# A helical binder for a lupin bHLH protein

A tyrosine sits partway along one of the target's helices, its ring flanked by isoleucine and leucine, with charged side chains a turn or two away. This mixed surface belongs to a bHLH domain-containing protein from Lupinus angustifolius, and our binder is a 68-residue miniprotein. Every structure and binding effect here is a model's estimate, and none has been measured.

Target sequence: MTSIPIPSPSSSSSSKGNSNTRKRERERCLKMTHMYNHLQATVPGLFPKASREMIVNKTIEYIKELEEKKQKLEELKDSMLQSTTTSTNCSLKLSISTNNVAFFGIQSLHQPGSITLIFKVFFKHQAQILSANVSVNQGILILAITALSHRSDLTQCFVETKKEIMDIK

Starting binder: RRRRRRRRRRRFLEMEIELYQLLKEYLQAILKLIFDDDDDDDAAAAEAESFKERFEEAKEGFEEFAKE

The two are predicted to dock like this:
Amino acid sequence: MTSIPIPSPSSSSSSKGNSNTRKRERERCLKMTHMYNHLQATVPGLFPKASREMIVNKTIEYIKELEEKKQKLEELKDSMLQSTTTSTNCSLKLSISTNNVAFFGIQSLHQPGSITLIFKVFFKHQAQILSANVSVNQGILILAITALSHRSDLTQCFVETKKEIMDIK
Amino acid sequence: RRRRRRRRRRRFLEMEIELYQLLKEYLQAILKLIFDDDDDDDAAAAEAESFKERFEEAKEGFEEFAKE
Repeated sequence: MTSIPIPSPSSSSSSKGNSNTRKRERERCLKMTHMYNHLQATVPGLFPKASREMIVNKTIEYIKELEEKKQKLEELKDSMLQSTTTSTNCSLKLSISTNNVAFFGIQSLHQPGSITLIFKVFFKHQAQILSANVSVNQGILILAITALSHRSDLTQCFVETKKEIMDIK
Repeated sequence: RRRRRRRRRRRFLEMEIELYQLLKEYLQAILKLIFDDDDDDDAAAAEAESFKERFEEAKEGFEEFAKE
């Protein structure tokens, strides 16, 4: 049993094949077989006798794994940018939207005046705070800040703001 | 020297991210061919082959870069 070609239209004995429709149908079946072969050769963990349904399900699962691995690498790349400016227990997550607004998720050791210092950085870079959610849990400061940039170089504004906040801690 | 290592490591991550993206797009293009009942299979097949070629080229570049 081959792992790929399940439909075999050539097994029909009723046709001598003088129709262009039958020739095109056979060619389409061969293309389908080749496409499943490509999936099986590319997706790890497929055994040679896997059904077409199993091949598709494993391919969809593998696509999800690839997206997750890509996302983890993007997070690592972003943390490398942070590591050039940070030394300790501060973490910051920045998400920039399409309308001059960005979200800052900040987690650091809570110290007197930390909130004020962080807000001053936003003001310094012309980033207007639209909303701020502040909580302290067991000595850890957690800030969720939505900010609007008044600068024309939006990405640079938010990146500079992030960098200076990381330098406080 | 430290700036050079950081640029190399960042470049390495960017290349690896591209590899995963291209592989994902190649697999999605094949699934589209399998489940799409559209008569324009030549265009879809060309798209899938383009992603495969770009993935293989990116993989070779990544491996050469990693040898440094």

The binder's first helix runs from the target's Met80 and Leu81, past that tyrosine, Tyr62, to Met32 and Met35. All mutations are in the binder, and each mutant is made from and compared with the template, the best design so far.

## The middle of the first helix

What does K24M/L27W do to the starting design? It is predicted to destabilize the complex. The binder's Trp27 reaches more of the target than leucine did, adding Leu39, Pro44 and Leu66, but Met24 cannot keep lysine's salt bridge to the target's Glu67. The lost charge pair or a crowded ring could be responsible.

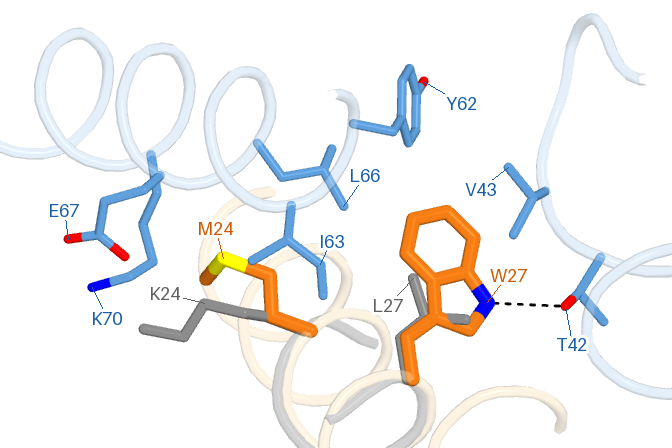
K24M/L27W near the target's Thr42, Tyr62 and Glu67, with old side chains in gray, new ones in orange and target residues in blue. Throughout, dashed lines are the polar contacts of just the one model drawn; the text goes by what most predictions agree on, which may be fewer bonds.

How does R10F/L23W/L33V fare? This mutant is predicted to stabilize the complex and becomes the template. The binder's Phe10 adds the target's Met80 to arginine's contacts with Lys77 and Leu81. Trp23 keeps the target's Tyr62 and Leu66 and also reaches Thr42, while Val33 meets Met35 as leucine did. Both rings plausibly cover more nonpolar surface, though their effects cannot be separated.

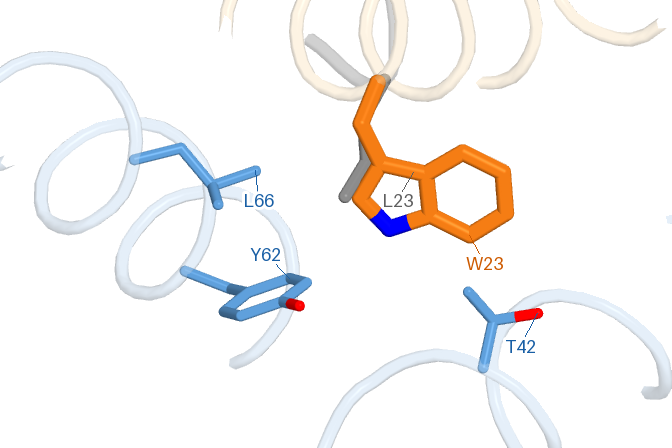
L23W beside the target's Thr42, Tyr62 and Leu66.

## The ends of the first helix

What happens with F10E/L13K/D41S? The combination is predicted to be strongly deleterious. The binder's Glu10 gives up the target's Lys77 and Leu81, and Lys13 also leaves Lys77. New hydrogen bonds, from Glu10 to the target's Thr84 and from Ser41 to its Lys31, apparently do not make up for putting two charges against a largely greasy patch.

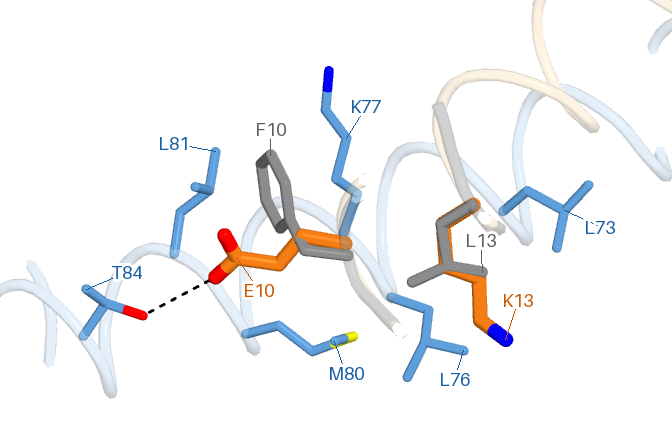
F10E/L13K among the target's Leu73, Leu76, Lys77, Met80 and Leu81.

And R6A/Q21R/F35W? It is predicted to be neutral, so the template stays. Alanine removes the hydrogen bonds from the binder's Arg6 to the target's Met80 backbone, Ser83 and Thr84, and Arg21 loses the one to Lys70. The binder's Trp35 adds contact with the target's Ile60. Either these changes are minor or they cancel.

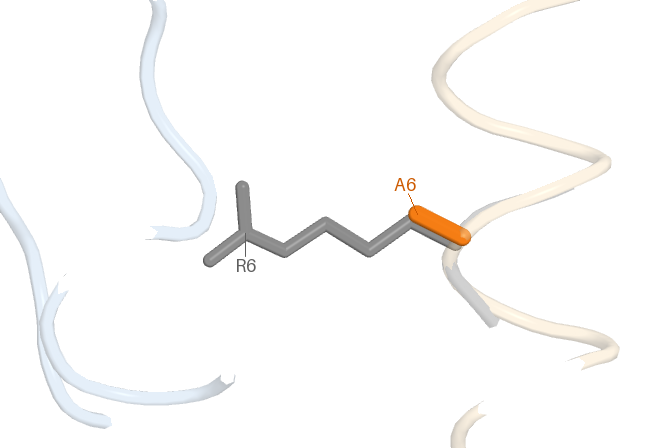
R6A, with the old binder overlaid on the new pose and no target residue close enough to draw.

Where does E16D/D42E/K52N leave us? It is predicted to destabilize the complex severely. The binder's shorter Asp16 only grazes the target's Leu73, Glu42 loses aspartate's salt bridge to Lys31, and Asn52 drops a faint contact with His38. These losses seem small for the result. Aspartate and asparagine are also poorer helix formers than the residues they replace, which may contribute.

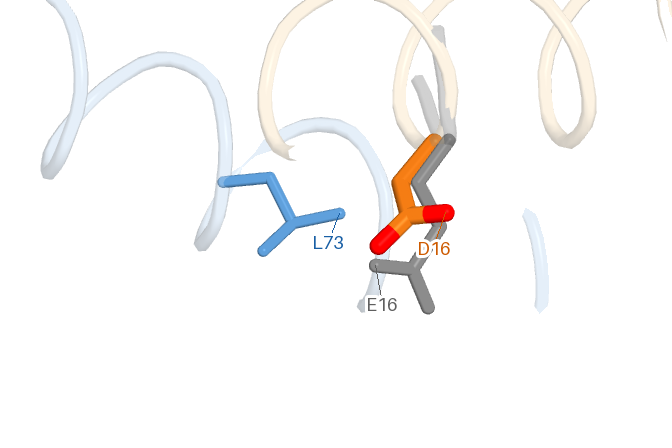
E16D beside the target's Leu73, with the old binder overlaid on the new pose.

What about R9I/F10W/F35V? The predicted effect is neutral. The binder's Trp10 touches the same target residues as phenylalanine, suggesting that either ring fits. Ile9 extends to the target's Gln107 and Ile140, while the smaller Val35 loses hold of Val56.

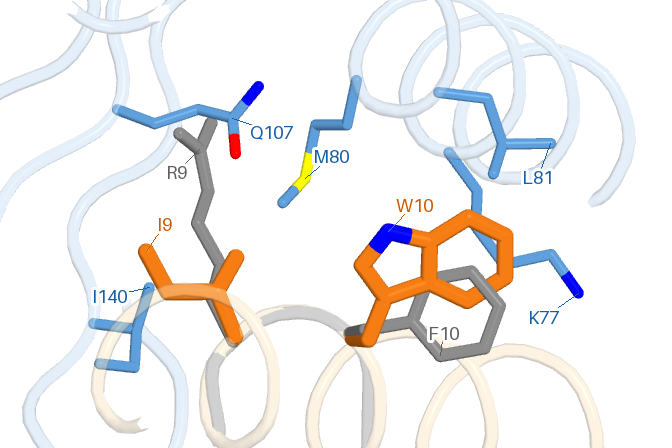
R9I/F10W near the target's Lys77, Met80, Leu81, Gln107 and Ile140, with the old binder overlaid on the new pose.

## The target's Leu66 and its neighbors

Does R6L/Y20V/D42H change the picture? It too is predicted to be neutral. The binder's Val20 keeps the target's Leu66, Lys69 and Lys70 but falls short of Leu73, and a new salt bridge from the binder's Glu16 to the target's Lys69 may compensate. Leu6 trades hydrogen bonds for nonpolar contact with the target's Met80, and His42 loses the bridge to Lys31.

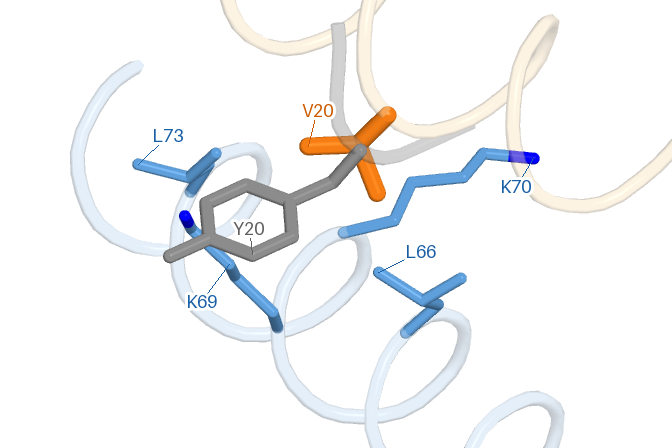
Y20V facing the target's Leu66, Lys69, Lys70 and Leu73.

What comes of Q21E/W23G/Y26H? This set is predicted to be deleterious. The binder's Gly23 abandons the target's Thr42 and Tyr62 and hardly reaches Leu66. Glu21 pairs with the target's Lys70 but sits near the like-charged Glu67, and His26 keeps only a hydrogen bond to His38. Replacing a large ring with a helix-weakening glycine is a likely cost.

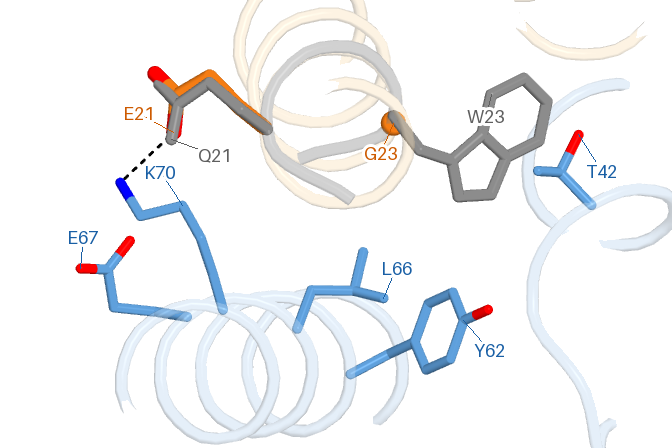
Q21E/W23G near the target's Thr42, Tyr62, Leu66, Glu67 and Lys70.

## The periphery and the second helix

How does the complex respond to F35H/D42E? The pair is predicted to be neutral. The binder's His35 just brushes the target's Val56, and Glu42 makes no lasting contact. Neither the ring contact nor the bridge to the target's Lys31 looks essential, so D42E alone probably does not explain the result for E16D/D42E/K52N.

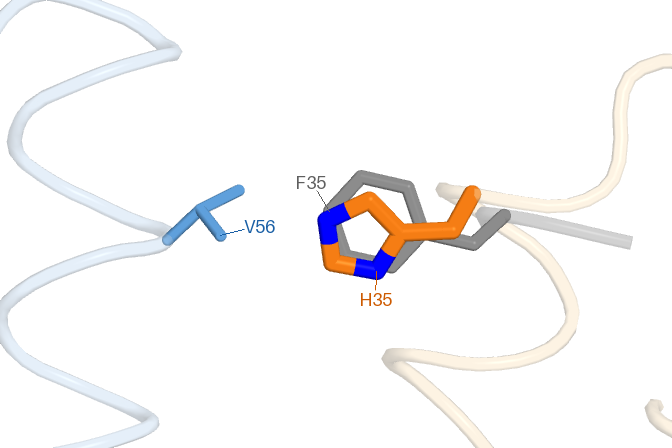
F35H beside the target's Val56.

What is the effect of L13T/Y20V/E60Q? The model predicts no appreciable change in stability. The binder's Thr13 exchanges the target's Leu76 for Leu73, just as Val20 lets go of Leu73, and the binder's Glu16 again pairs with the target's Lys69. Position 60 stays out of the interface.

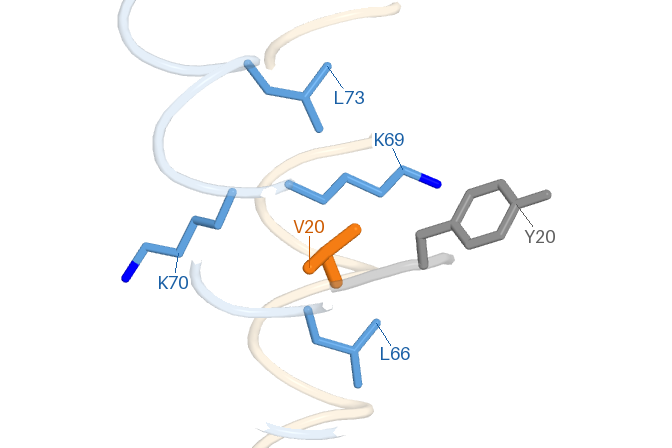
Y20V alongside the target's Leu66, Lys69, Lys70 and Leu73.

What does D41F/F51K bring? It is predicted to be beneficial, and both mutations enter the template. Where aspartate scarcely reached the target, the binder's Phe41 lies against Arg28, Lys31 and Met32. Arginine and lysine have long nonpolar stems that can cradle a ring. That seems the likelier source of the gain, although Lys51, which makes no steady contact, could act through the binder's fold.

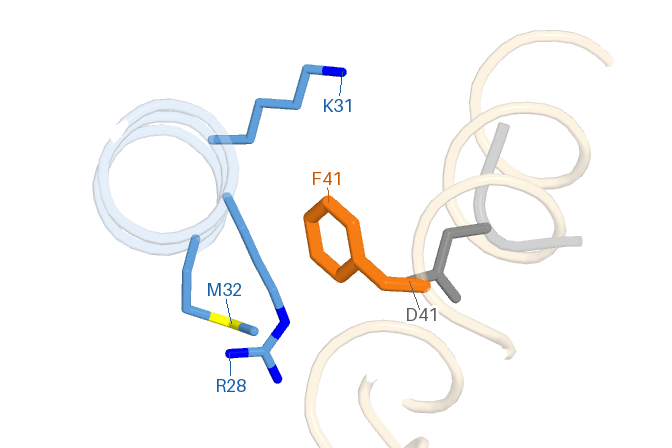
D41F against the target's Arg28, Lys31 and Met32.

## Along the nonpolar face

Does R6S/L13V make a difference? It is predicted to leave stability about the same, and is not carried forward. The binder's Val13 keeps the target's Leu73, Leu76 and Lys77, so a smaller nonpolar residue seems sufficient. Ser6 sheds arginine's hydrogen bonds, again suggesting they are dispensable.

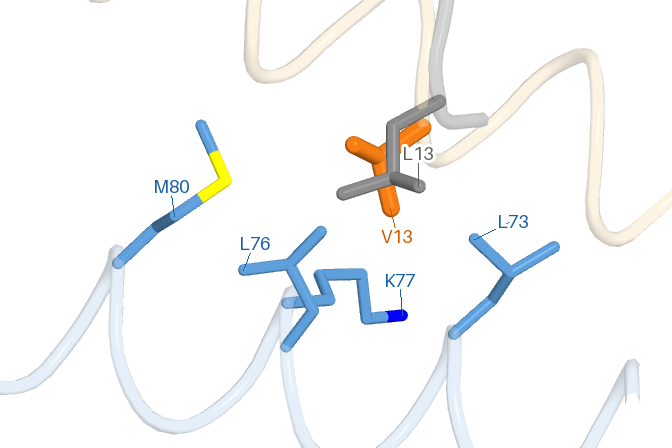
L13V beside the target's Leu73, Leu76, Lys77 and Met80.

How about R2M/L31Y? This pair is predicted to destabilize the complex. Position 2 has no stable target contact either way. The binder's Leu31 rests on the target's Thr59, whereas tyrosine shifts to Val56, and the binder's Lys24 slips off the target's Leu66. The larger, more polar side chain may fit this spot poorly.

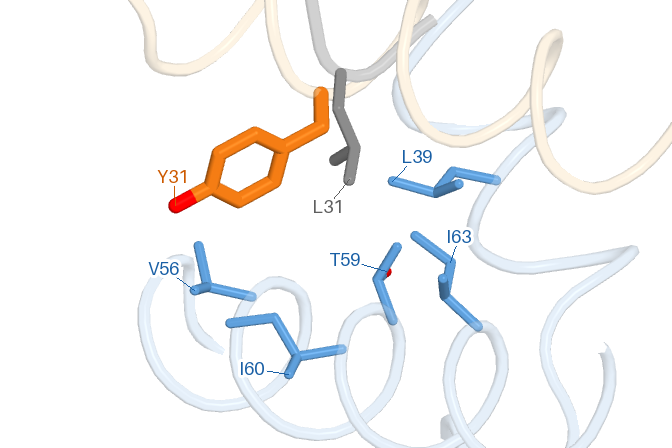
L31Y among the target's Leu39, Val56, Thr59, Ile60 and Ile63.

And L13V/Y26F/E60Q? The mutant is predicted to stabilize the complex, making it the new template. Without its hydroxyl, the binder's Phe26 loses a hydrogen bond to the target's His38 but lies against both His38 and Thr42, and the binder's Leu27 gains the target's Val43 and Thr59. Val13 touches the target's Leu73 and Lys77, and Gln60 remains clear. L13V and E60Q each appeared in neutral mutants, which points toward Y26F without proving it.

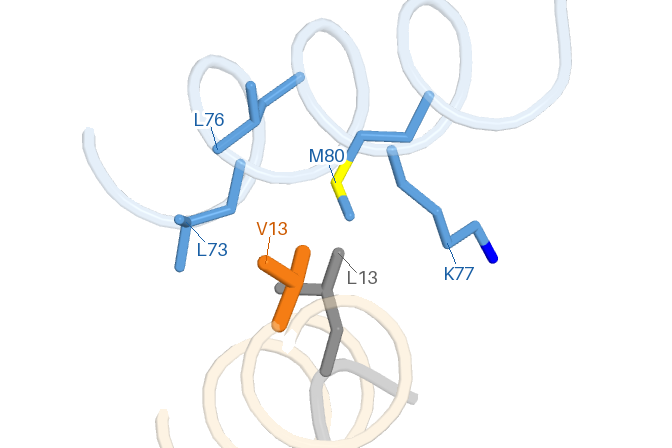
L13V near the target's Leu73, Leu76, Lys77 and Met80.

## The charged edge and the binder's outer surface

What follows from L19A/K24I/A45V? The trio is predicted to be deleterious, and the template is unchanged. The binder's Ile24 touches the target's Leu66 and Glu67 but loses Ile63 and the salt bridge. Val45 gains the target's Lys31. Position 19 is outside the interface, yet the binder's Trp23, Phe26 and Leu27 all give up some nonpolar contact.

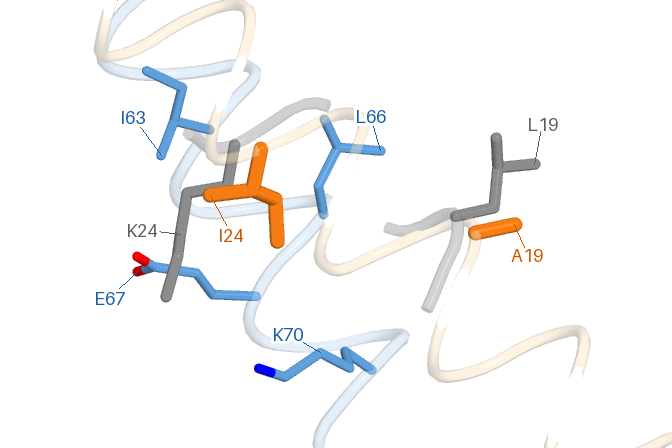
L19A/K24I, shown with the target's Ile63, Leu66, Glu67 and Lys70.

How does Y20V/K24I/K52R turn out? It is predicted to destabilize the complex. The binder's Ile24 again forfeits the bridge to the target's Glu67, Val20 loses Leu73, and Arg52 retreats from His38. Since Y20V was tolerated before, suspicion falls on the two lysine replacements.

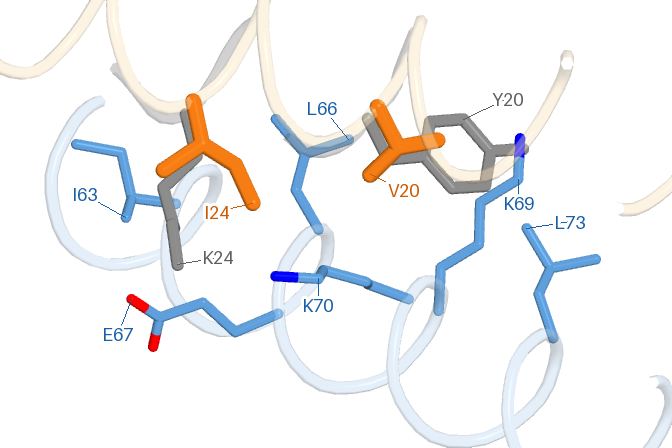
Y20V/K24I facing the target's Ile63, Leu66, Glu67, Lys69, Lys70 and Leu73.

What does L19A/S50R do? It is predicted to be highly deleterious. Neither position holds a target contact before or after, so direct interactions do not explain this. The binder's Phe26 loses the target's His38 and Thr42, and Leu27 loses Val43, perhaps because the binder's own helices shift.

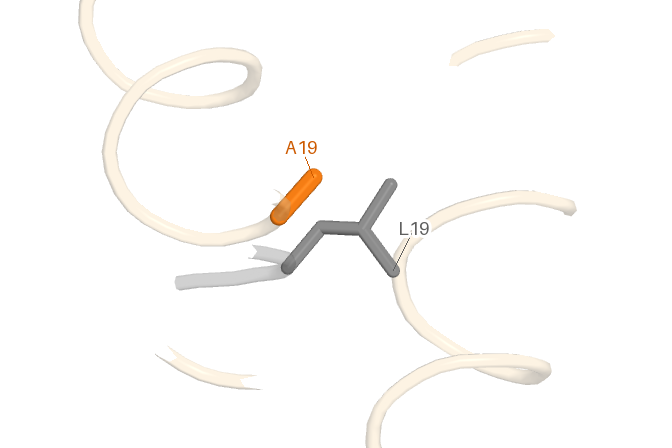
L19A, with no target residue close enough to draw.

## What this target wants

The best design combines R10F/L23W/L33V, D41F/F51K and L13V/Y26F/E60Q. It is predicted to form a far more stable complex than the starting binder, and its interface is modelled with confidence.

Final binder: RRRRRRRRRFRFVEMEIELYQLWKEFLQAILKVIFDDDDDFDAAAAEAESKKERFEEAKQGFEEFAKE

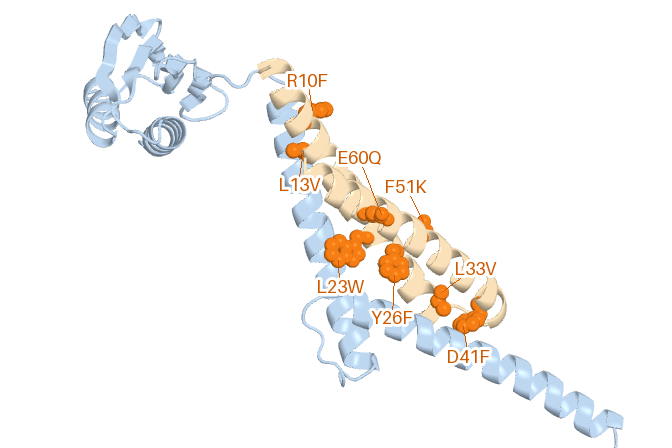
The final complex, with the target in pale blue, the binder in pale orange and side chains that differ from the start as orange spheres.

The predictions favor a long nonpolar face studded with aromatic rings: binder position 10 against the target's Met80 and Leu81, 23 against Tyr62 and Leu66, 26 against His38 and Thr42, and 41 against Arg28, Lys31 and Met32. Between them, the binder keeps aliphatic side chains at 13, 27 and 31, along with the untested isoleucines at 17, 30 and 34. Lysine at 24, paired with the target's Glu67, looks worth keeping, since every mutant replacing it is predicted to be deleterious. Binder positions 6, 20, 35 and 42 appear more forgiving.

With the caveat that mutations always came in groups, the predictions argue against glutamate at 10 together with lysine at 13, glycine at 23, and bulky rings at 27 or 31. They also favor retaining the binder's Glu16, Lys52, Leu19 and Ser50, even though the last two make no steady contact with the target.